# Sequence variants of a minibinder against a Myxococcaceae NlpC/P60 domain-containing protein

Target, an NlpC/P60 domain-containing protein from Myxococcaceae: MLSFQKAKGLKQDGIVGPKTWGALNAGGVKPPPKPQPGTKGTAEAFVQKALAQKGDRYVFGAETNLNDPNPSKFDCSELVQWAAHQAGVSVPDGTMNQVPYFKQKGTTISVDEALRTRGALLYRPGHVAISLGDGRTIEARGSAYGVGIFNANGRGWTSGALIPGLKYG

Starting minibinder: DFDEFENMTPEQLMQLASQLLDDVLDNKKASKEEVEKVVKAVTKYFKKNGITTSAKEYFKEMEKELYEAVEALQ

Predicted structure:
Amino acid sequence: MLSFQKAKGLKQDGIVGPKTWGALNAGGVKPPPKPQPGTKGTAEAFVQKALAQKGDRYVFGAETNLNDPNPSKFDCSELVQWAAHQAGVSVPDGTMNQVPYFKQKGTTISVDEALRTRGALLYRPGHVAISLGDGRTIEARGSAYGVGIFNANGRGWTSGALIPGLKYG
Amino acid sequence: DFDEFENMTPEQLMQLASQLLDDVLDNKKASKEEVEKVVKAVTKYFKKNGITTSAKEYFKEMEKELYEAVEALQ
């Protein structure tokens, strides 16, 4: 009798899938992890750490413990800093420190290159997102959006960067 | 008595301005009053603290876009 998902929905459940997982998650049952972790020290590990936080709240001015394996809230630069730390590298606190740091390290890249590079960073003044390499981002976007996947186009990016110490691949 | 932005760091002020720009770029309305308050706070910070030329240039472009969008949304 398999029915733990089906019977719940249908006899209801016509919604076996992501919506069913959302309902179970609201009841305190954790869904299985969607992203794969990737090898530490790689851009994929960095991206997978950020993807695992999809659905978390954006909190303006959040201070995230970098050693917390599952924080509940972020601002834009702290998602990047936290995910980098979880992947085995460090970046400075805040977008205003991050941008000149990457320039000093020689890893600033064009917006077009960042859009095509999974795990590259996209910056505009006061905001950062993580490129998925396919015209989308994973980012802590703002209070109305939270941490999620968004279209990267038309967002006013002014520069991109690679994180020193990550293997991009 | 206290400015509502008085306890914000420069990074927090820039992030707030950037969120307003994001709203405008995503065709959401932005309050003219809110935009004016944030732009004034960031501008006051830059005058007081001598921020680098590149940071001022980045914010100047964002400020222009914010004001143009707010005027169009009236």
């Amino acid at each position: 009798m398999l029915s733990f998902q089906k019977a719940k929905g249908l006899k209801q459940d016509g919604i076996v899938g992501p919506k069913t997982w959302g309902a179970l998650n609201a009841g305190g049952v954790k869904p299985p992890p969607k992203p794969q972790p990737g090898t530490k020290g790689t851009a994929e590990a960095f991206v997978q750490k950020a993807l695992a936080q999809k659905g978390d709240r954006y909190v303006f001015g959040a201070e995230t413990n970098l050693n917390d394996p599952n924080p509940s809230k972020f601002d834009c630069s702290e998602l990047v800093q936290w995910a980098a730390h979880q992947a085995g590298v460090s970046v400075p606190d805040g977008t205003m420190n991050q941008v000149p740091y990457f320039k000093q390290k020689g890893t600033t890249i064009s917006v077009d290159e960042a859009l095509r590079t999974r795990g590259a960073l996209l910056y505009r003044p006061g905001h950062v997102a993580i490129s998925l390499g396919d015209g989308r981002t994973i980012e802590a976007r703002g209070s109305a959006y939270g941490v999620g996947i968004f279209n990267a186009n038309g967002r006013g990016w002014t520069s991109g960067a690679l994180i020193p110490g990550l293997k991009y691949g | 008595d206290f400015d509502e932005f008085e306890n914000m760091t420069p990074e927090q002020l820039m992030q707030l301005a950037s969120q307003l720009l994001d709203d405008v770029l995503d065709n959401k309305k932005a309050s003219k009053e809110e935009v004016e308050k944030v732009v004034k706070a960031v501008t006051k910070y830059f005058k007081k603290n001598g921020i680098t030329t590149s940071a001022k240039e980045y914010f100047k472009e964002m400020e222009k876009e914010l004001y143009e969008a707010v005027e169009a949304l009236q």

All structures and binding effects described here are predictions rather than measurements, and they may be mistaken.

(1) D22N+Y58L is computed to be strongly unfavorable relative to the starting design, the first parent. In the parent, binder Asp22 in helix 1 forms salt bridges with target Arg124, Arg141 and Arg155, while binder Tyr58 in helix 3 rests against target Pro125. The variant cannot be placed reliably on the target, so its contacts are unknown. Removing a negative charge from an arginine cluster and removing an aromatic ring from a proline are both plausible costs, but they cannot be separated here.

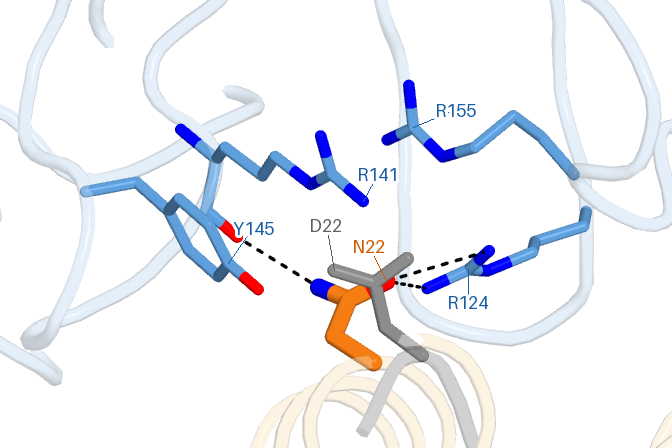
The D22N change near target Arg124, Arg141, Tyr145 and Arg155, with the old side chain in gray, the new one in orange and target residues in blue. In every panel, a dashed line is a polar contact in that particular model; the text counts only contacts that most of the models share.

(2) Q15K+L25E is superior by the score and becomes the parent. Both changes lie in helix 1. Binder Gln15 hydrogen-bonds to target Tyr58; its replacement, lysine, forms a salt bridge with target Asp75, hydrogen-bonds to target Ser77 and lies along target Phe60 and Cys76. At binder position 25, a leucine resting on target Arg155 gives way to a glutamate paired with target Arg124, although binder Ser18 loses its hydrogen bonds to that arginine. Each new charge meets an opposite one, so either or both may account for the gain.

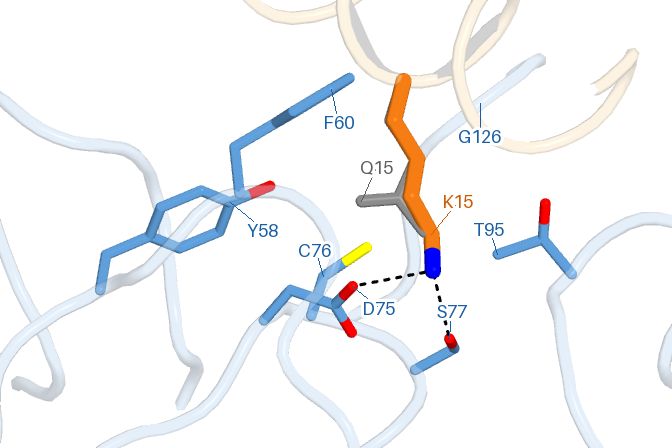
The Q15K change with target Tyr58, Phe60, Asp75, Cys76 and Ser77.

(3) By the score, E11D+Q19N+A55Q is far inferior to the parent. In helix 1, binder Asp11 keeps the glutamate's hydrogen bonds to target Thr95 and the Met96 backbone, but packs less against Thr95. Binder Gln19 hydrogen-bonds to target Tyr58 and the Ser143 backbone, whereas the shorter Asn19 only grazes the surface. In helix 3, binder Gln55 presses on target Met96, which the alanine hardly reaches. Binder Glu65 also loses its salt bridge with target Arg124. A larger polar group beside the methionine may be costly, but no change is tested alone.

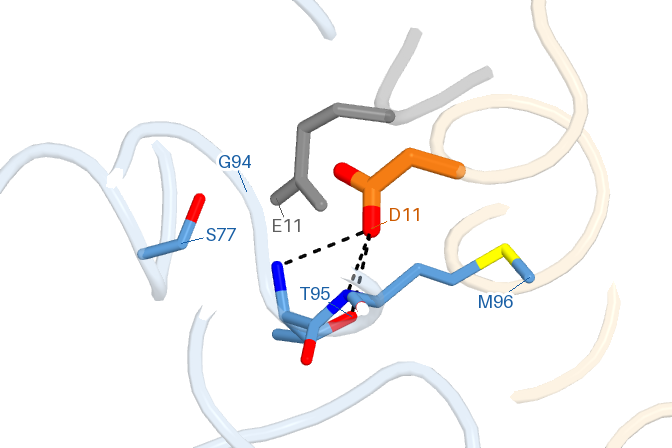
The E11D change beside target Gly94, Thr95 and Met96.

(4) E11D+S31T+S54F is computed to be favorable and is carried forward as the parent. Binder Asp11 again preserves the hydrogen bonds to target Thr95 and Met96, and binder position 31, in a loop, has no lasting target contact as either residue. The clearest difference is in helix 3, where binder Ser54 scarcely reaches target Pro100 but Phe54 covers target Met96, Val99 and Pro100. Burial of this hydrophobic patch is the likeliest source of the gain, though it is not isolated. The result also shows that Asp11 can be tolerated.

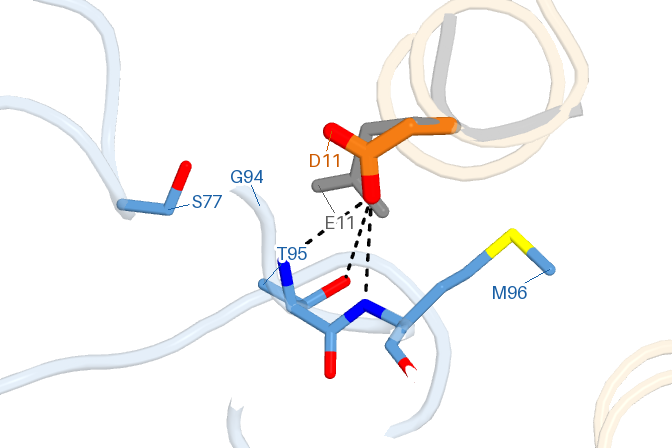
The E11D change with target Ser77, Gly94, Thr95 and Met96.

(5) N27R+M62L is computed to be highly unfavorable. At the end of helix 1, binder Arg27 reaches target Ala144 and Tyr145, where the asparagine has no stable contact. In helix 3, binder Leu62 touches target Pro125 as the methionine does. Elsewhere, binder Tyr58 loses its hydrogen bond to target Thr95, binder Phe59 leaves target Met96 and binder Lys15 leaves target Phe60. A branched leucine may seat helix 3 less well than a flexible methionine, outweighing the added contact.

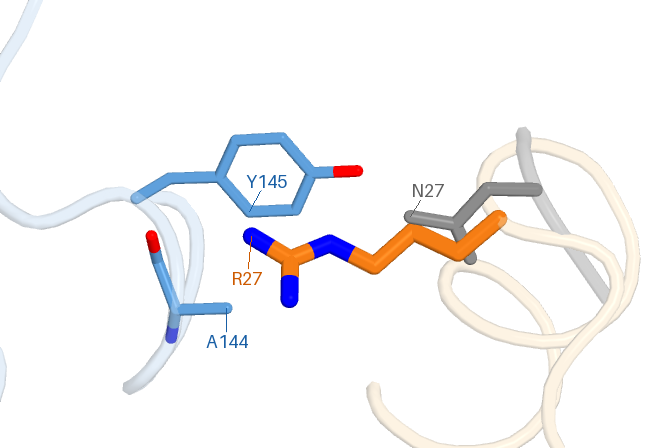
The N27R change beside target Ala144 and Tyr145.

(6) The score places F2Y+E65M as inferior to the parent. Binder position 2, in the N-terminal loop, stays clear of the target with either ring. In helix 3, binder Glu65 gives up its salt bridge with target Arg124, and the methionine lies against target Pro125 instead. This trades an ion pair for a nonpolar contact, but the contacts do not reveal whether that trade or the added hydroxyl at position 2 causes the decline.

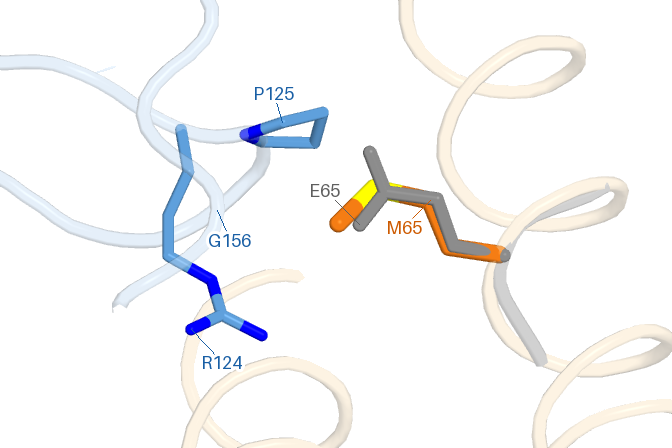
The E65M change near target Arg124, Pro125 and Gly156, with the old binder superimposed on the new pose.

(7) K29E+E61L is markedly inferior by the score. Binder position 29 is a loop residue with no persistent target contact before or after its charge is reversed. Binder Leu61 in helix 3 packs against target Pro125, as the glutamate already does, so the added hydrophobicity finds no new partner. Binder Met14 gains contact with target Met96, but the salt bridge from binder Glu65 to target Arg124 disappears. Removing an acid near the target's arginines may contribute to the loss.

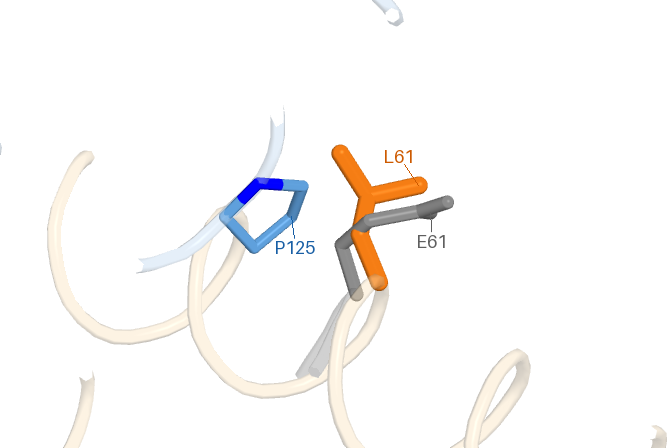
The E61L change next to target Pro125.

(8) For F59Y+E61Y, the computed effect is strongly unfavorable. Binder Phe59 in helix 3 contacts target Met96, and Tyr59 does not, perhaps because its hydroxyl suits a nonpolar site poorly. Binder Tyr61 merely retains the contact with target Pro125. The hydrogen bond from binder Tyr58 to target Thr95 and the salt bridge from binder Glu65 to target Arg124 are both lost, suggesting that the bulkier side chains disturb how the helix sits.

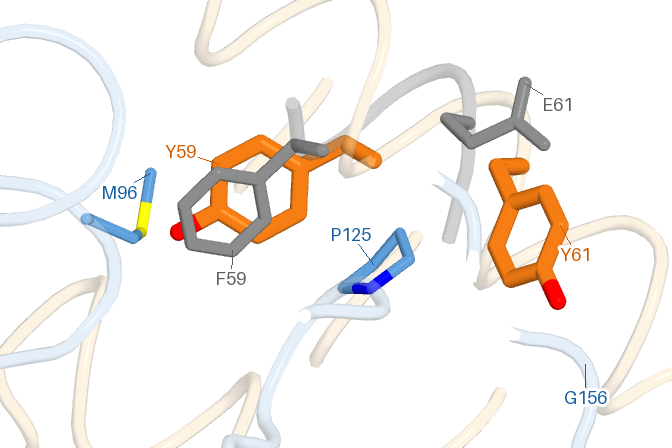
The E61Y and F59Y changes with target Met96, Pro125 and Gly156.

(9) Q19N+E65M proves superior by the score, and the variant becomes the parent. Binder Gln19, which here touches target Tyr58 and Gly142 and hydrogen-bonds to target Ser143, is replaced by an asparagine that hydrogen-bonds to target Tyr58. Binder Met65 again exchanges the salt bridge with target Arg124 for packing on target Pro125, and binder Ser18 recovers its hydrogen bonds to Arg124. Both changes appear in inferior variants (3 and 6), so their value may depend on context, or their earlier companions may have caused those losses.

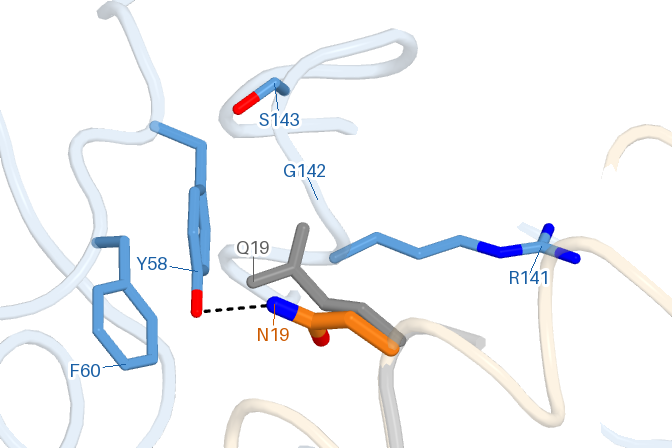
The Q19N change with target Tyr58, Phe60, Arg141, Gly142 and Ser143.

(10) N27R+V70L is computed to be favorable and is adopted as the parent. Binder Arg27 again lies against target Ala144 and Tyr145, a surface that its long side chain can reach, and neighboring binder Asp26 gains a salt bridge with target Arg141. Binder position 70 in helix 3 makes no regular target contact as valine or leucine, so any effect there is presumably indirect. The contrast with variant 5 points to M62L as the liability in that pair, although the parents differ.

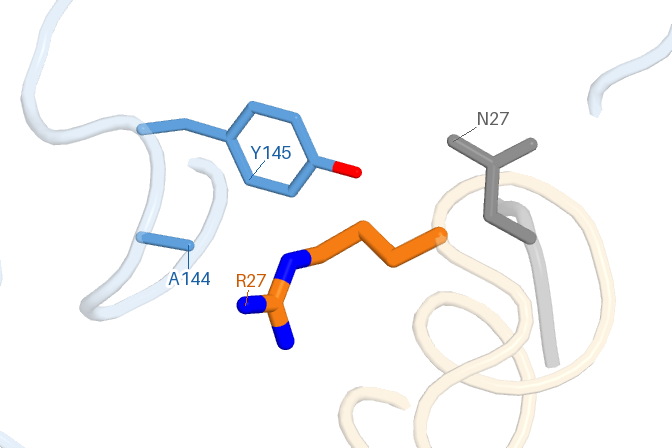
The N27R change with target Ala144 and Tyr145.

(11) Y58D+M62L is inferior to the parent by the score. Binder Tyr58 spans target Met96 and Pro125 and hydrogen-bonds to target Thr95 and the Gly126 backbone. Aspartate retains only the proline contact, probably being too short and too polar to replace the ring. Binder Leu62 stays on target Pro125, but binder Phe59 again loses target Met96. The salt bridge with target Arg124 passes from binder Glu25 to binder Asp22.

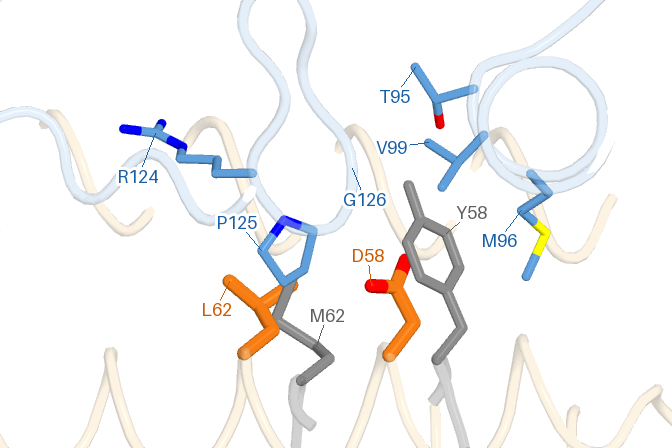
The Y58D and M62L changes near target Thr95, Met96, Pro125 and Gly126.

(12) The computed effect of Y58D+E61I is highly unfavorable. Binder Asp58 again lacks the tyrosine's hydrogen bonds and its contact with target Met96, while binder Ile61 touches only target Pro125, like the glutamate. The losses spread: binder Phe54 leaves target Met96, binder Met65 leaves target Pro125 and binder Arg27 leaves target Ala144. This pattern suggests that the tyrosine helps hold its neighbors against the target, although Ile61 may share responsibility.

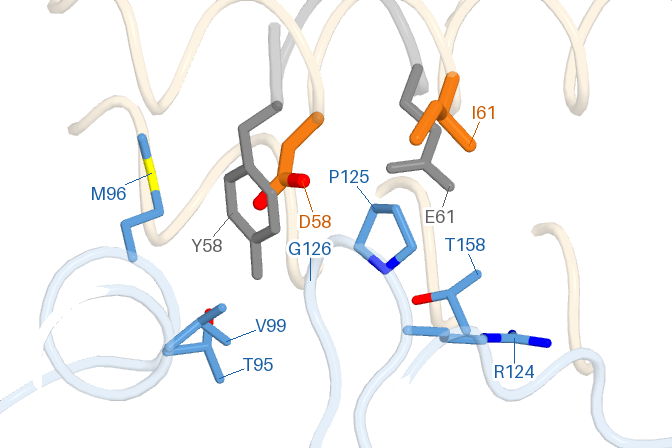
The Y58D and E61I changes with target Thr95, Met96, Arg124, Pro125 and Gly126.

(13) E36D+M62L+E71K is computed to be unfavorable. Binder positions 36, in helix 2, and 71, in helix 3, have no sustained target contact in either design. Binder Leu62 keeps the contact with target Pro125, yet binder Phe59 loses target Met96, as in both earlier variants carrying M62L. The recurrence suggests that methionine better supports the local packing, though the distant changes could also matter.

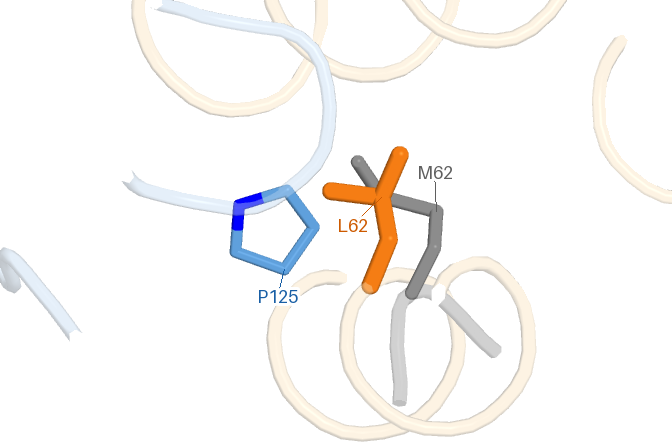
The M62L change beside target Pro125.

(14) E57I+K64A is computed to be about neutral, and the parent is retained. Neither of these binder positions in helix 3 engages the target steadily, before or after the change. The only contact lost is between binder Glu61 and target Pro125. Removing this pair of opposite charges, which have no target partners, appears to matter little.

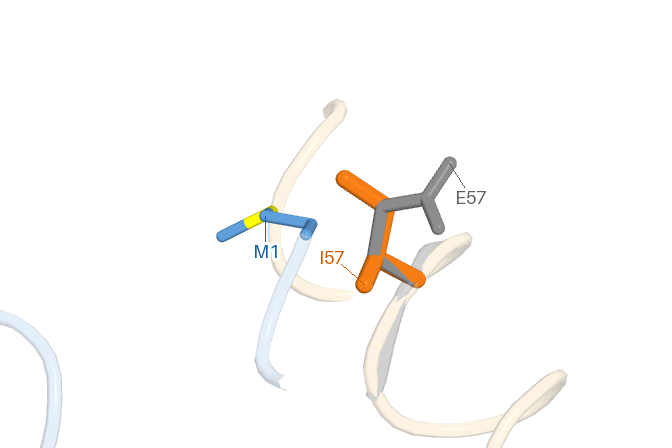
The E57I change, shown with target Met1.

(15) F2Y+Y58D is far inferior by the score. Binder Tyr2 remains off the target, like the phenylalanine. Binder Asp58 loses the tyrosine's links to target Thr95, Met96 and Gly126 and only brushes target Pro125, and the binder shifts its position on the target. This fits an anchoring role for the tyrosine, although F2Y also appears in inferior variant 6 and cannot be assumed harmless.

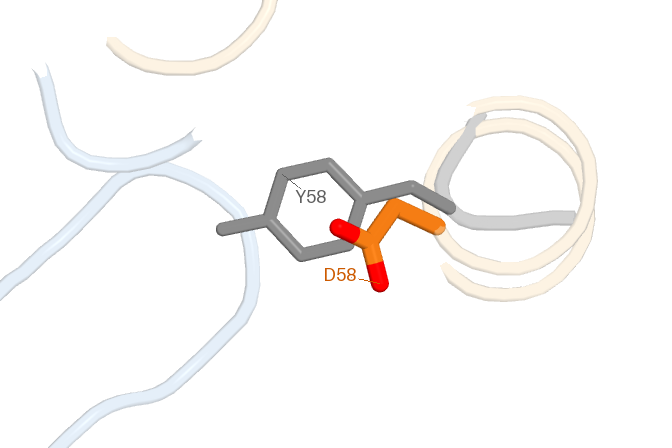
The Y58D change, with the old binder superimposed on the new pose and no target residue near enough to be drawn.

(16) P10R+E61K is computed to be strongly unfavorable. At the start of helix 1, binder Arg10 contacts target Met96 as the proline does, while binder Lys61 has only marginal contact with target Pro125 and Thr158. Binder Glu25 and Asp26 lose their salt bridges with target Arg124 and Arg141, respectively, although binder Asp22 picks up Arg124. Binder Arg27 also leaves target Ala144. Added positive charge may suit this arginine-rich surface poorly, and the rigid proline may help define the start of the helix.

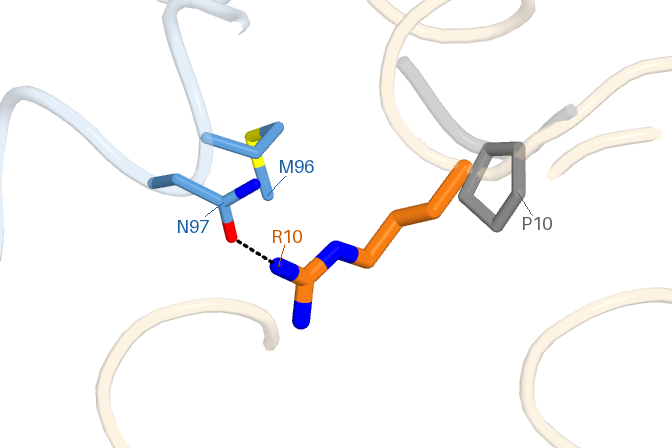
The P10R change near target Met96 and Asn97.

(17) By the score, D22E+R27F is greatly inferior. Binder Glu22 forms salt bridges with target Arg124, Arg141 and Arg155, whereas the parent's aspartate pairs only with Arg141. Binder Phe27, however, loses the arginine's contacts with target Ala144 and Tyr145. The additional ion pairs evidently do not secure a better prediction. A hydrophobic ring left without a partner or a poorer fit of the longer acid could be responsible, and the contacts do not decide between them.

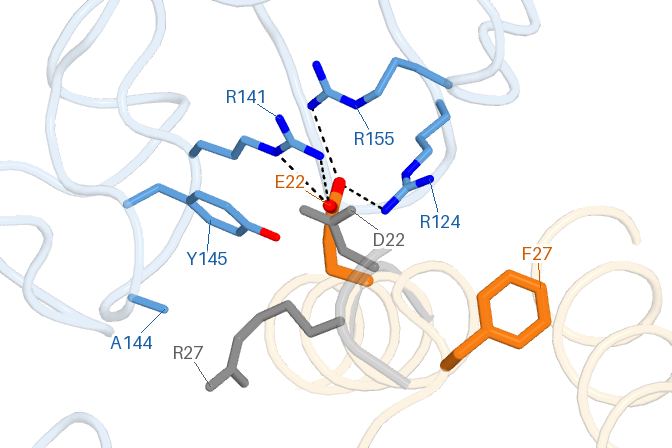
The D22E and R27F changes with target Arg124, Arg141, Ala144, Tyr145 and Arg155.

(18) E4N+Y58D+E61I is computed to be unfavorable. Binder position 4, in the N-terminal loop, has no steady partner on the target as either residue. Binder Asp58 and Ile61 touch only target Pro125, so the tyrosine's hydrogen bonds are again missing. As in variant 12, binder Phe54 loses target Met96 and binder Met65 loses target Pro125. The penalty is milder than in that variant, which differs only by lacking E4N, but no contact of residue 4 explains this.

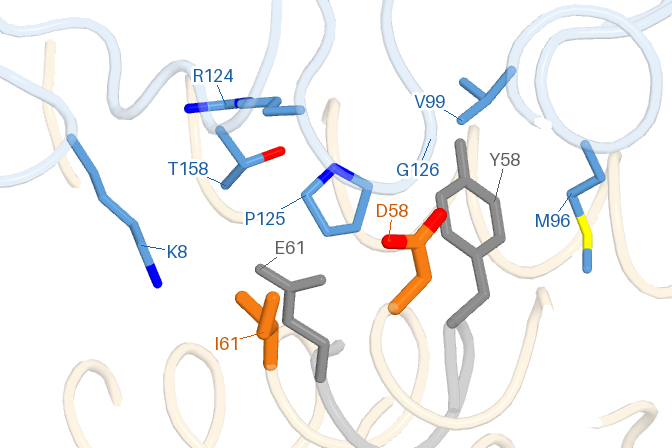
The Y58D and E61I changes with target Met96, Val99, Arg124, Pro125 and Gly126.

The best design overall is variant 10, which carries E11D+Q15K+Q19N+L25E+N27R+S31T+S54F+E65M+V70L. It is far superior to the starting design by the score, and its interface is predicted with confidence.

Final minibinder: DFDEFENMTPDQLMKLASNLLDDVEDRKKATKEEVEKVVKAVTKYFKKNGITTFAKEYFKEMEKMLYEALEALQ

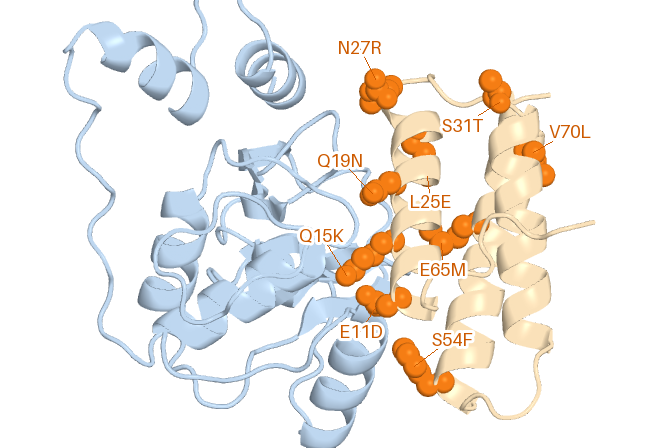
The complete final complex, with the target in pale blue, the binder in pale orange and side chains that differ from the start as orange spheres.

Against this target, the predictions favor a binder whose helix 1 matches the charged and polar groups on the surface. Binder Asp11 hydrogen-bonds to target Thr95 and the Met96 backbone, and binder Lys15 pairs with target Asp75. Short polar residues at binder positions 18 and 19 bond to target Arg124 and Tyr58, respectively, and acids at positions 22, 25 and 26 meet target Arg124 and Arg141. Binder Arg27 extends to target Ala144 and Tyr145, while binder Met8, Gln12 and Leu16 cover target Phe60.

In helix 3, the predictions favor aromatic and flexible nonpolar side chains: binder Phe54 over target Met96, Val99 and Pro100, binder Phe59 on target Met96, and binder Met62 and Met65 on target Pro125. Binder Tyr58 appears central, combining a ring for packing with hydrogen bonds to the target. Every variant that replaces binder Asp22, Tyr58, Glu61 or Met62 is inferior, so these residues are best retained, although none is changed alone. The predictions also argue against added positive charge near the target's arginines, and against extra hydrophobic bulk that reaches no new target surface.